Antibody variants against a glutaredoxin

The target is glutaredoxin from Candidatus Pelagibacterales: MKNITVYSGPMCNFCDAAKRLLSRNNLDYNEIDISTKEGLRDEMTKRANGRRTIPQIFFDDYHVGGYQELRELEKTGKLLSSLE

The starting antibody Fv, with VH and VL each numbered sequentially, is: VH: QVQLVQSGAEVKKPGASVKVSCKASGYTFLDNIYEWVRQAPRQGLEWMGEIFPLFDDTRLNQKFKDRVTMTRDTSTSTVYMELSSLRSEDTAVYYCARTDFKMGFAYWGQGTLVTVSS VL: DIVMTQTPLSLSVTPGQPASISCRSSQSLLDKNGNQYLYWYLHKPGQPPQLLIYEASNRFSGVPDRFSGSGSGTDFTLKISRVEAEDVGVYYCMQDRYEPYTFGGGTKVEIK

In silico complex, binder last:
């Protein structure tokens, strides 16, 4: 299975929603809180093709997007297959 | 102060539809998830579904998915639950509630009695 | 659907005495990060349900410290150290880890 990375930050309801979605699907993820170290937002932005908002979700190097894109994978039954 | 104010009681005939409103005040409407829960007479609590207004995104209890629609109006900070093809078993008090971060259903509306009778 | 089983179905308690309510889920409500998707609500006559305990053991704002939640995984307990008249009502456990979110059948608490 691919590794899941979630770029997040403090006081972020959408970040909480993304993490709960993953947890409810019994999926492990690595969280990168962009507030913990200078340069993490720039790292995220480079990987996210210029998007600066949080959360940003990746399956290995594949950029899923934010909460809405992750939720769409869940709604259409493609979440687990996207991780294989 | 968080308040959820629901629309008034309704009496309906079998086969009709009902639309219950829940107006949110005292906080940011878009950033929260709203739940609908019902309680039939002498029964426990039953979750019907939820809506995330910012994305117009819903999760519905499969038991109701063909009969329930959840919507919102961002200009009035209001969420709606519409239940169609009503049966006598749908007689219940319908509650809206707000989920806040990890706290679950932290704030509840006053409830709306829907009575389905012929 | 996740079945939430509460025991007992009812309690009749002398004022000032302790009460204990059990809730058992058909699947674990504990995730790998230590989150527990278990909540306790009190439904008093004539009022909407009110949140007492979230994530198995945390008291919601304004809830008296005579209420405590404990347990992990599939077994959970709500305790009232000294029952008061205002504690009368039906107590529900609830899970929101798996859809549909489900409630226990309820435990009615009365004063004898």
């Amino acid at each position: 299975m691919k590794n899941i990375t979630v770029y997040s930050g403090p006081m972020c309801n959408f970040c909480d929603a993304a993490k709960r979605l993953l947890s409810r699907n019994n999926l492990d993820y690595n969280e990168i809180d962009i507030s913990t170290k200078e340069g993490l937002r720039d790292e995220m932005t480079k990987r996210a093709n210029g998007r600066r908002t949080i959360p940003q979700i990746f399956f290995d190097d594949y950029h899923v997007g934010g909460y809405q894109e992750l939720r769409e994978l869940e709604k259409t039954g493609k979440l687990l297959s996207s991780l294989e | 102060q968080v308040q959820l104010v629901q629309s008034g009681a309704e009496v309906k005939k079998p086969g009709a539809s009902v639309k219950v409103s829940c107006k949110a005040s005292g906080y940011t409407f878009l950033d929260n998830i709203y739940e609908w829960v019902r309680q039939a007479p002498r029964q426990g609590l039953e979750w019907m579904g939820e809506i995330f207004p910012l994305f117009d995104d819903t999760r519905l209890n499969q038991k109701f998915k063909d009969r329930v629609t959840m919507t919102r109006d961002t200009s009035t900070s209001t969420v709606y639950m519409e239940l169609s093809s009503l049966r006598s078993e749908d007689t219940a008090v319908y509650y809206c509630a707000r989920t806040d971060f990890k706290m679950g259903f932290a704030y509840w509306g006053q409830g709306t009695l829907v009575t389905v009778s012929s | 659907d996740i079945v939430m089983t509460q025991t007992p179905l009812s309690l009749s308690v002398t004022p000032g005495q302790p009460a204990s309510i059990s809730c058992r889920s058909s699947q674990s409500l504990l995730d790998k990060n230590g989150n527990q998707y278990l909540y306790w609500y009190l439904h008093k006559p004539g009022q909407p349900p009110q949140l007492l305990i979230y994530e198995a053991s945390n008291r919601f704002s304004g809830v008296p410290d005579r209420f405590s939640g404990s347990g992990s995984g599939t077994d959970f307990t709500l305790k009232i150290s000294r029952v008061e008249a205002e504690d009368v009502g039906v107590y529900y456990c609830m899970q929101d880890r798996y859809e549909p979110y489900t409630f226990g059948g309820g435990t009615k608490v009365e004063i004898k």

All structures and binding effects here are computed, and it would take experiments to confirm them.

1. In the starting design, the first baseline, VL R97 hydrogen-bonds to target N26. What does R to W at position 97 do? Predicted binding is essentially unchanged, and the baseline stays. Tryptophan lies against target S23 and R24 and forms a backbone hydrogen bond to the latter, which may offset the lost bond.

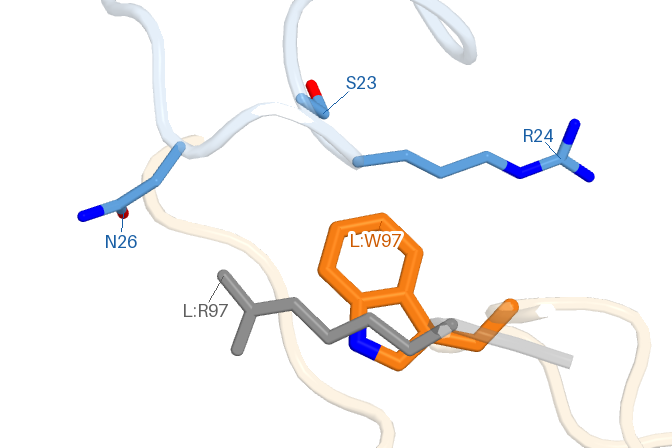
VL R to W at position 97 near target S23, R24 and N26, with the old side chain gray, the new one orange and target residues blue. Throughout, dashed lines are the polar contacts of just the one model drawn; the text counts only contacts that most of the models share.

2. VH F101 rests against target N13, and VL R97 bonds to target N26. What follows from F to R at VH position 101 with R to Y at VL position 97? The predicted effect is neutral. Arginine contacts target M11 and N13, while tyrosine meets target S23 and R24 and bonds to the S23 backbone. The new contacts seem worth about as much as the old.

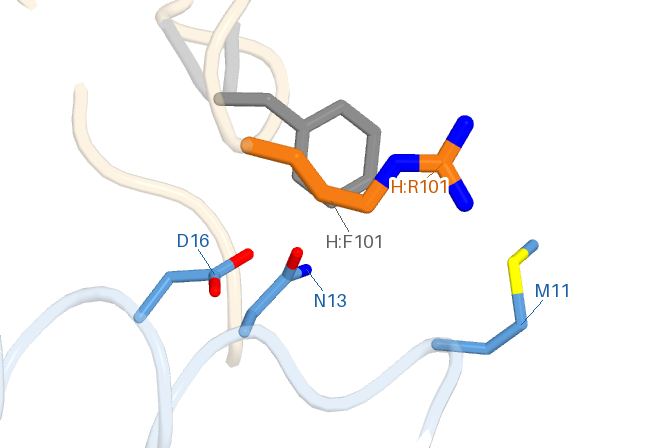
VH F to R at position 101, with target M11, N13 and D16.

3. VL D96 forms salt bridges with target R20 and R24, and VH F101 leans on target N13. How does D to Q at VL position 96 fare with F to G at VH position 101? The predicted gain is large, and this mutant becomes the baseline. The glycine backbone hydrogen-bonds to target N13 and R20, while glutamine only grazes R20. Removing the ring may let the loop's backbone approach the target helix, though neither substitution is tested alone.

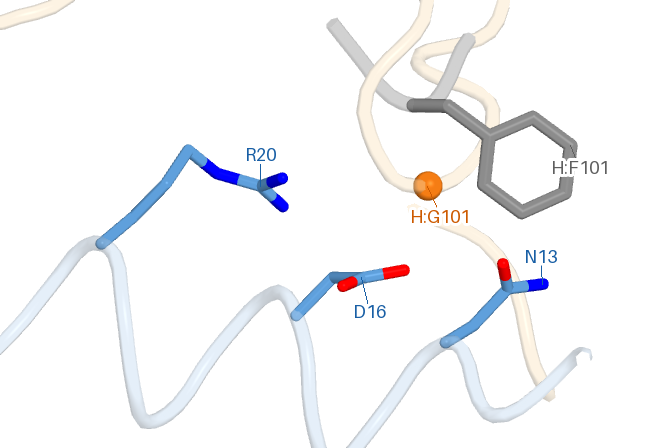
VH F to G at position 101, with target N13, D16 and R20.

4. VH L54 touches target F14, and VH R59 lies against target R24 and R71 despite their like charge. What happens with L to I at position 54 and R to W at position 59? The mutant is predicted to bind much more weakly. Isoleucine keeps target F14 and tryptophan keeps only target R24, but the pose shifts and VH G101 loses its bond to target R20. The bulky ring or the altered branching may fit the earlier pose poorly.

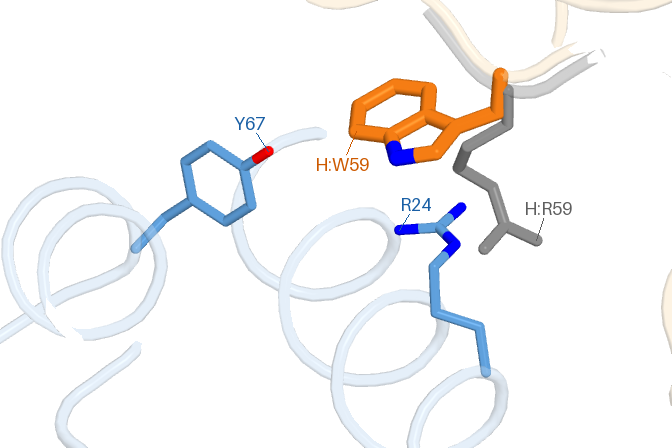
VH R to W at position 59, with target R24 and Y67 and the old binder overlaid on the new pose.

5. VH T99 brushes target R20, and VH K102 sits near the similarly charged target K19. What is the effect of T to K at position 99 with K to S at position 102? A large loss is predicted. The new lysine forms a salt bridge with target D16, which serine scarcely reaches, but it also approaches target R20, and the VH G101 bond to that arginine disappears. Repulsion there may outweigh the added bridge.

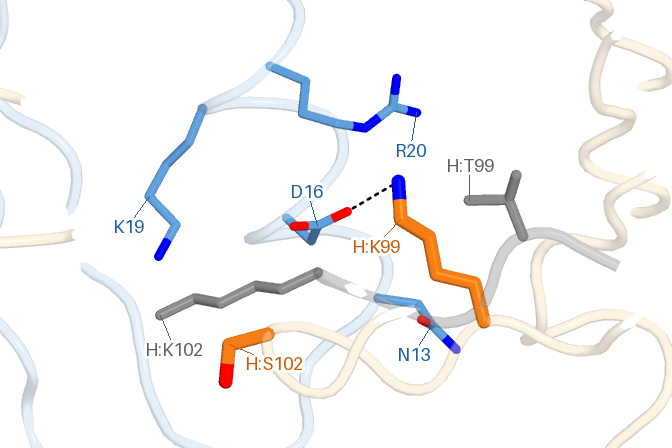
VH T to K at position 99 and K to S at position 102, with target N13, D16, K19 and R20.

6. What if VH K102, beside target K19, changes alone, through K to F at position 102? Binding is expected to stay about the same. The ring settles against target D16, K19 and R20 and removes the like-charge pairing, but VH G101 loses its bond to target N13. These effects plausibly cancel.

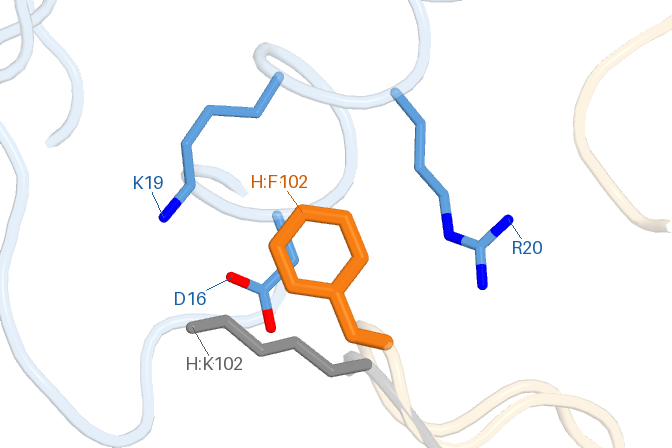
VH K to F at position 102, with target D16, K19 and R20.

7. VH D31 makes a backbone hydrogen bond to target N13. How does D to L at position 31 affect the complex? It is predicted to destabilize it greatly. Leucine contacts target F14, but the backbone bond goes, as does the salt bridge from VH D57 to target K75. A small polar side chain may help position this loop.

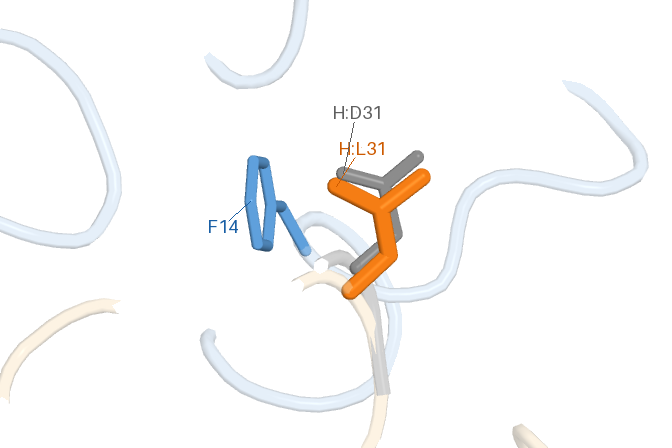
VH D to L at position 31, with target F14.

8. VH R59 contacts target R24 and R71, and VL D31 hydrogen-bonds to target S23. What comes of R to K at VH position 59 with D to H at VL position 31? This mutant is expected to be a much weaker binder. Its placement on the target is too uncertain for contacts to explain why.

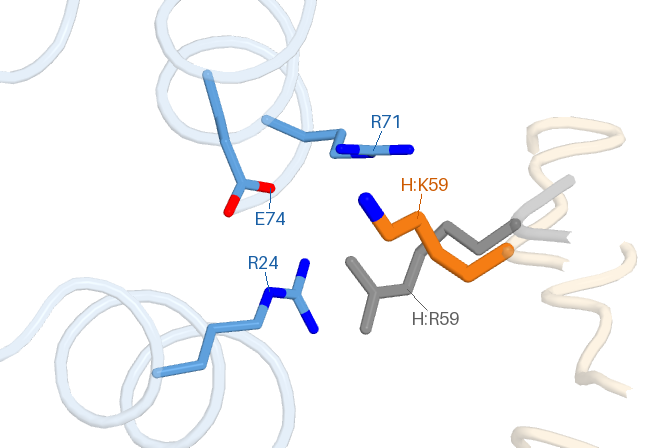
VH R to K at position 59, with target R24, R71 and E74.

9. VH I33 skims target A17 and R20, and VL R97 now bonds to target S23 and N26. What about I to L at VH position 33 with R to E at VL position 97? The predicted effect is negative. Leucine makes no consistent contact, and glutamate loses the hydrogen bonds. Aromatic residues at VL position 97 supply packing in exchange for such bonds, so the cost may arise because glutamate supplies very little.

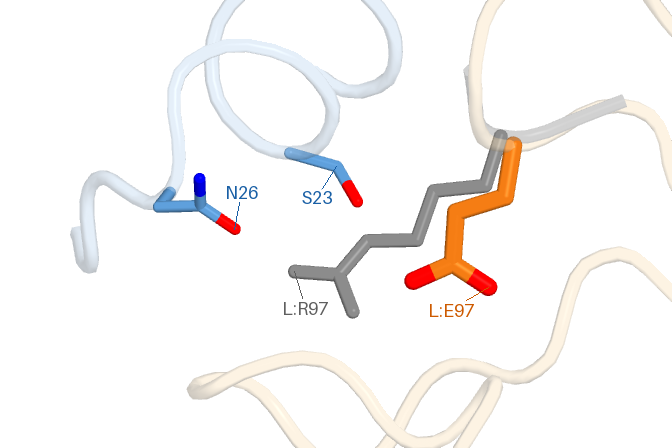
VL R to E at position 97, with target S23 and N26.

10. VH M103 has no lasting target contact, and VL Q96 only grazes target R20. Where do M to K at VH position 103 and Q to D at VL position 96 lead? They bring a large predicted loss. Aspartate regains its salt bridge with target R20, lysine stays off the target, and VH G101 loses its bond to target N13. Either new charge could be disturbing that VH loop.

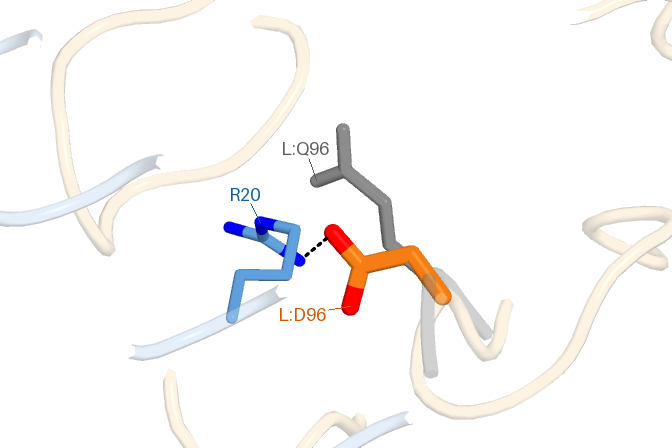
VL Q to D at position 96, with target R20.

11. VL E99 makes no consistent contact with the target. What does E to D at position 99 do? The mutant is predicted to bind more tightly and becomes the baseline. Aspartate only brushes target R24, while VH D31 gains contact with target F14 and VH K102 gains a backbone bond to target D16. The shorter side chain probably acts indirectly, since its own contact explains little.

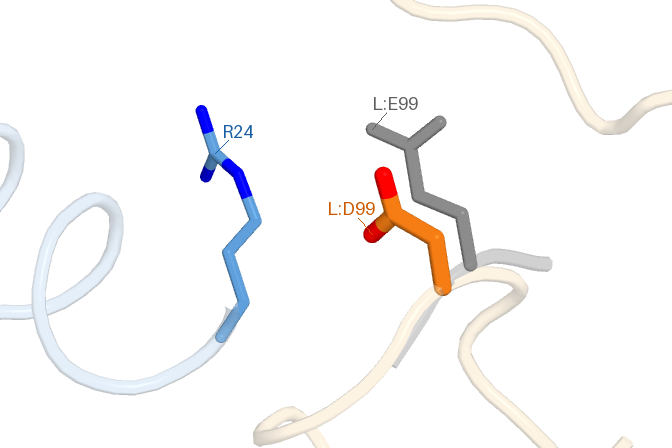
VL E to D at position 99, with target R24.

12. VH K102 bonds to target D16 and lies near target K19, and VL Q96 now hydrogen-bonds to target R20. What results from K to R at VH position 102 with Q to D at VL position 96? The pair is predicted to destabilize the complex. Arginine keeps the like-charge pairing and loses the backbone bond, while aspartate bridges to target R20. That salt bridge apparently does not cover the pair's costs.

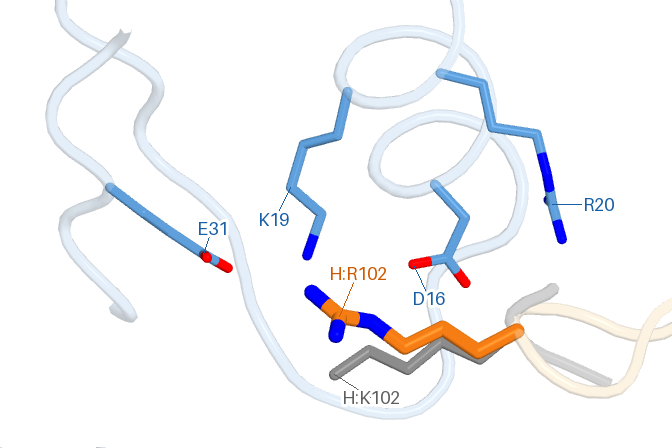
VH K to R at position 102, with target D16, K19, R20 and E31.

13. VH I33 lightly touches target A17, and VL Y39 hydrogen-bonds to target R20. How does I to L at VH position 33 fare with Y to W at VL position 39? Little change is predicted. Leucine keeps the light contact, and tryptophan just reaches target R20 without bonding, so that bond seems dispensable here. The tolerance of leucine also points tentatively to glutamate as the cause of the loss in mutant 9.

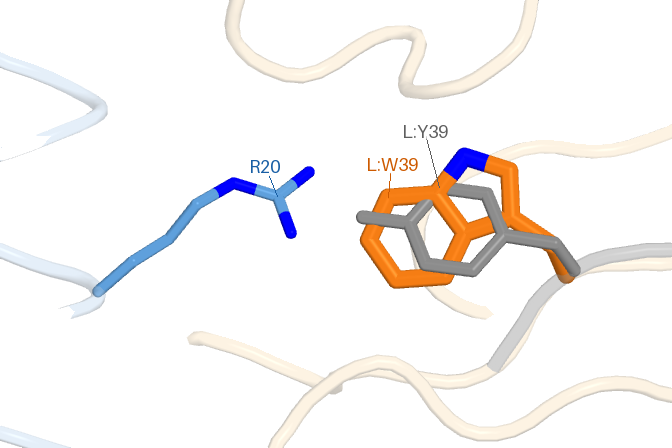
VL Y to W at position 39, with target R20.

14. VH F55 lies against target F14, Y67 and Q68, and VH T58 makes a backbone bond to target R71. What happens with F to T at position 55 and T to A at position 58? Predicted binding holds level. Threonine retains only target Q68, and alanine hardly meets target R71. The contacts do not explain why this thinning costs so little.

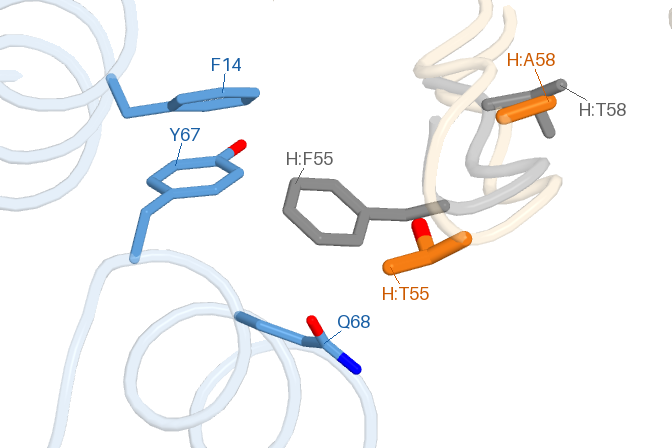
VH F to T at position 55 and T to A at position 58, with target F14, Y67 and Q68.

15. VL D31 hydrogen-bonds to target S23, and VL D99 brushes target R24. What does D to Y at both positions 31 and 99 do? The predicted effect is strongly negative. VL Y31 bonds to the backbone of target L27 and D28, and VL Y99 bonds to target R24. However, VH T58 loses its bond to target R71 and VH R59 its packing with target R24, suggesting that the rings gain their contacts at the expense of VH.

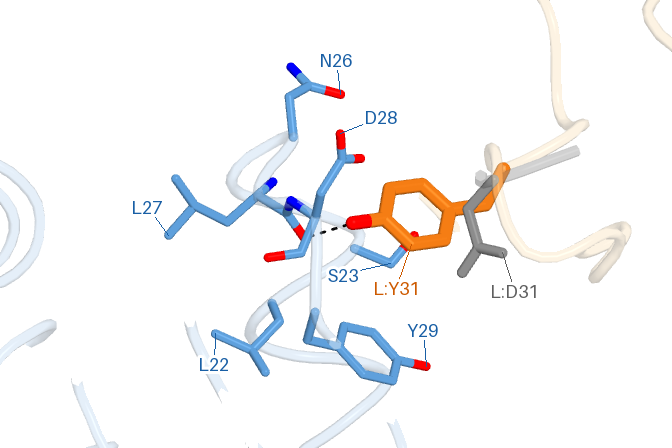
VL D to Y at position 31, with target S23, N26, L27 and D28.

16. VH N32 hydrogen-bonds to target N13, and VH F52 contacts target F14 and Y67. What follows from N to Y at position 32 with F to V at position 52? The mutant is expected to be a stronger binder and becomes the baseline. Tyrosine rests on target N13, valine keeps target F14, and VH I33 now reaches that ring as well. Redistributing bulk may improve the fit, though the credit cannot be divided.

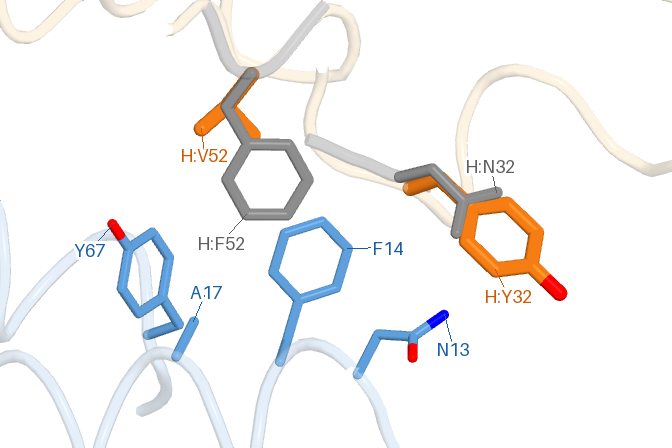
VH N to Y at position 32 and F to V at position 52, with target N13, F14, A17 and Y67.

17. VH D31 has a backbone bond to target N13, and VH F55 touches target F14, Y67 and Q68. What comes of D to N at position 31 with F to Y at position 55? No clear change is predicted, and the baseline stays. Both new residues keep those contacts. Set beside the leucine in mutant 7, this suggests that polarity matters more than charge at VH position 31.

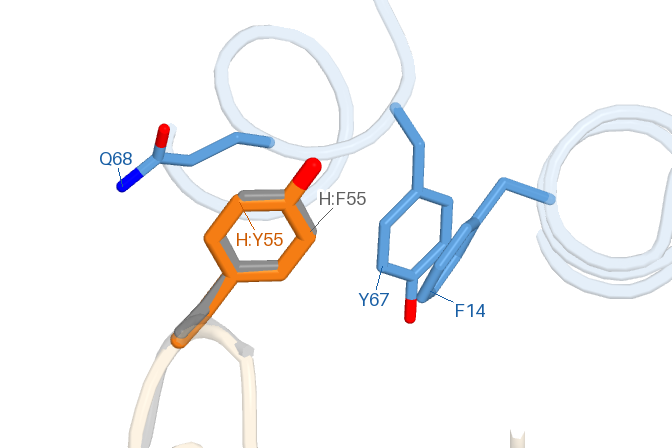
VH F to Y at position 55, with target F14, Y67 and Q68.

The best design overall is mutant 16, which is predicted to bind much more tightly than the start. It carries VH Y32, V52 and G101 with VL Q96 and D99, and its sequence is: VH: QVQLVQSGAEVKKPGASVKVSCKASGYTFLDYIYEWVRQAPRQGLEWMGEIVPLFDDTRLNQKFKDRVTMTRDTSTSTVYMELSSLRSEDTAVYYCARTDGKMGFAYWGQGTLVTVSS VL: DIVMTQTPLSLSVTPGQPASISCRSSQSLLDKNGNQYLYWYLHKPGQPPQLLIYEASNRFSGVPDRFSGSGSGTDFTLKISRVEAEDVGVYYCMQQRYDPYTFGGGTKVEIK

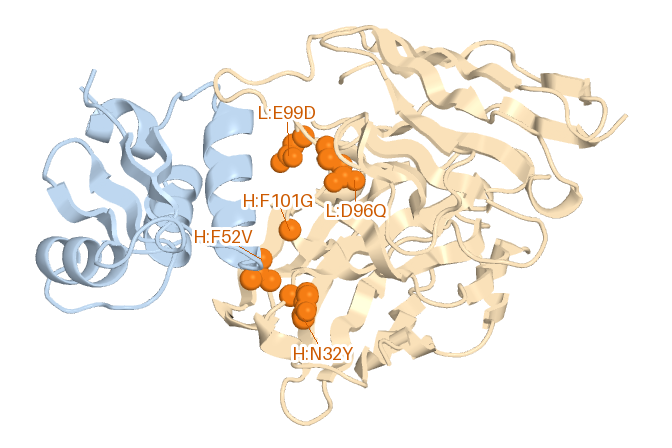
The whole final complex, with the target pale blue, the binder pale orange and side chains that differ from the start as orange spheres.

The predictions favor a binder whose backbone reaches target N13 and R20, with glycine at VH position 101 paired with glutamine at VL position 96, and a small polar residue at VH position 31. They favor VH Y32 against target N13 together with hydrophobic VH I33, V52 and L54 around target F14. In the best design, acidic VH D57 pairs with target R71 and K75, VH R59 lies against target R24 and R71, and VL D31 and R97 hydrogen-bond to target S23. At VL position 99, aspartate is preferred to glutamate.

There appears to be room for variation at VH positions 55, 58 and 102, and for aromatic residues at VL positions 39 and 97. The predictions disfavor leucine at VH position 31. On the less certain evidence of paired substitutions, they also disfavor lysine at VH positions 99 and 103, replacing VH R59, acids at VL positions 96 and 97, and rings at VL positions 31 and 99. Several mutants add a salt bridge or hydrogen bond and still show a predicted loss, so each new contact is best weighed against the backbone bonds and packing lost with it.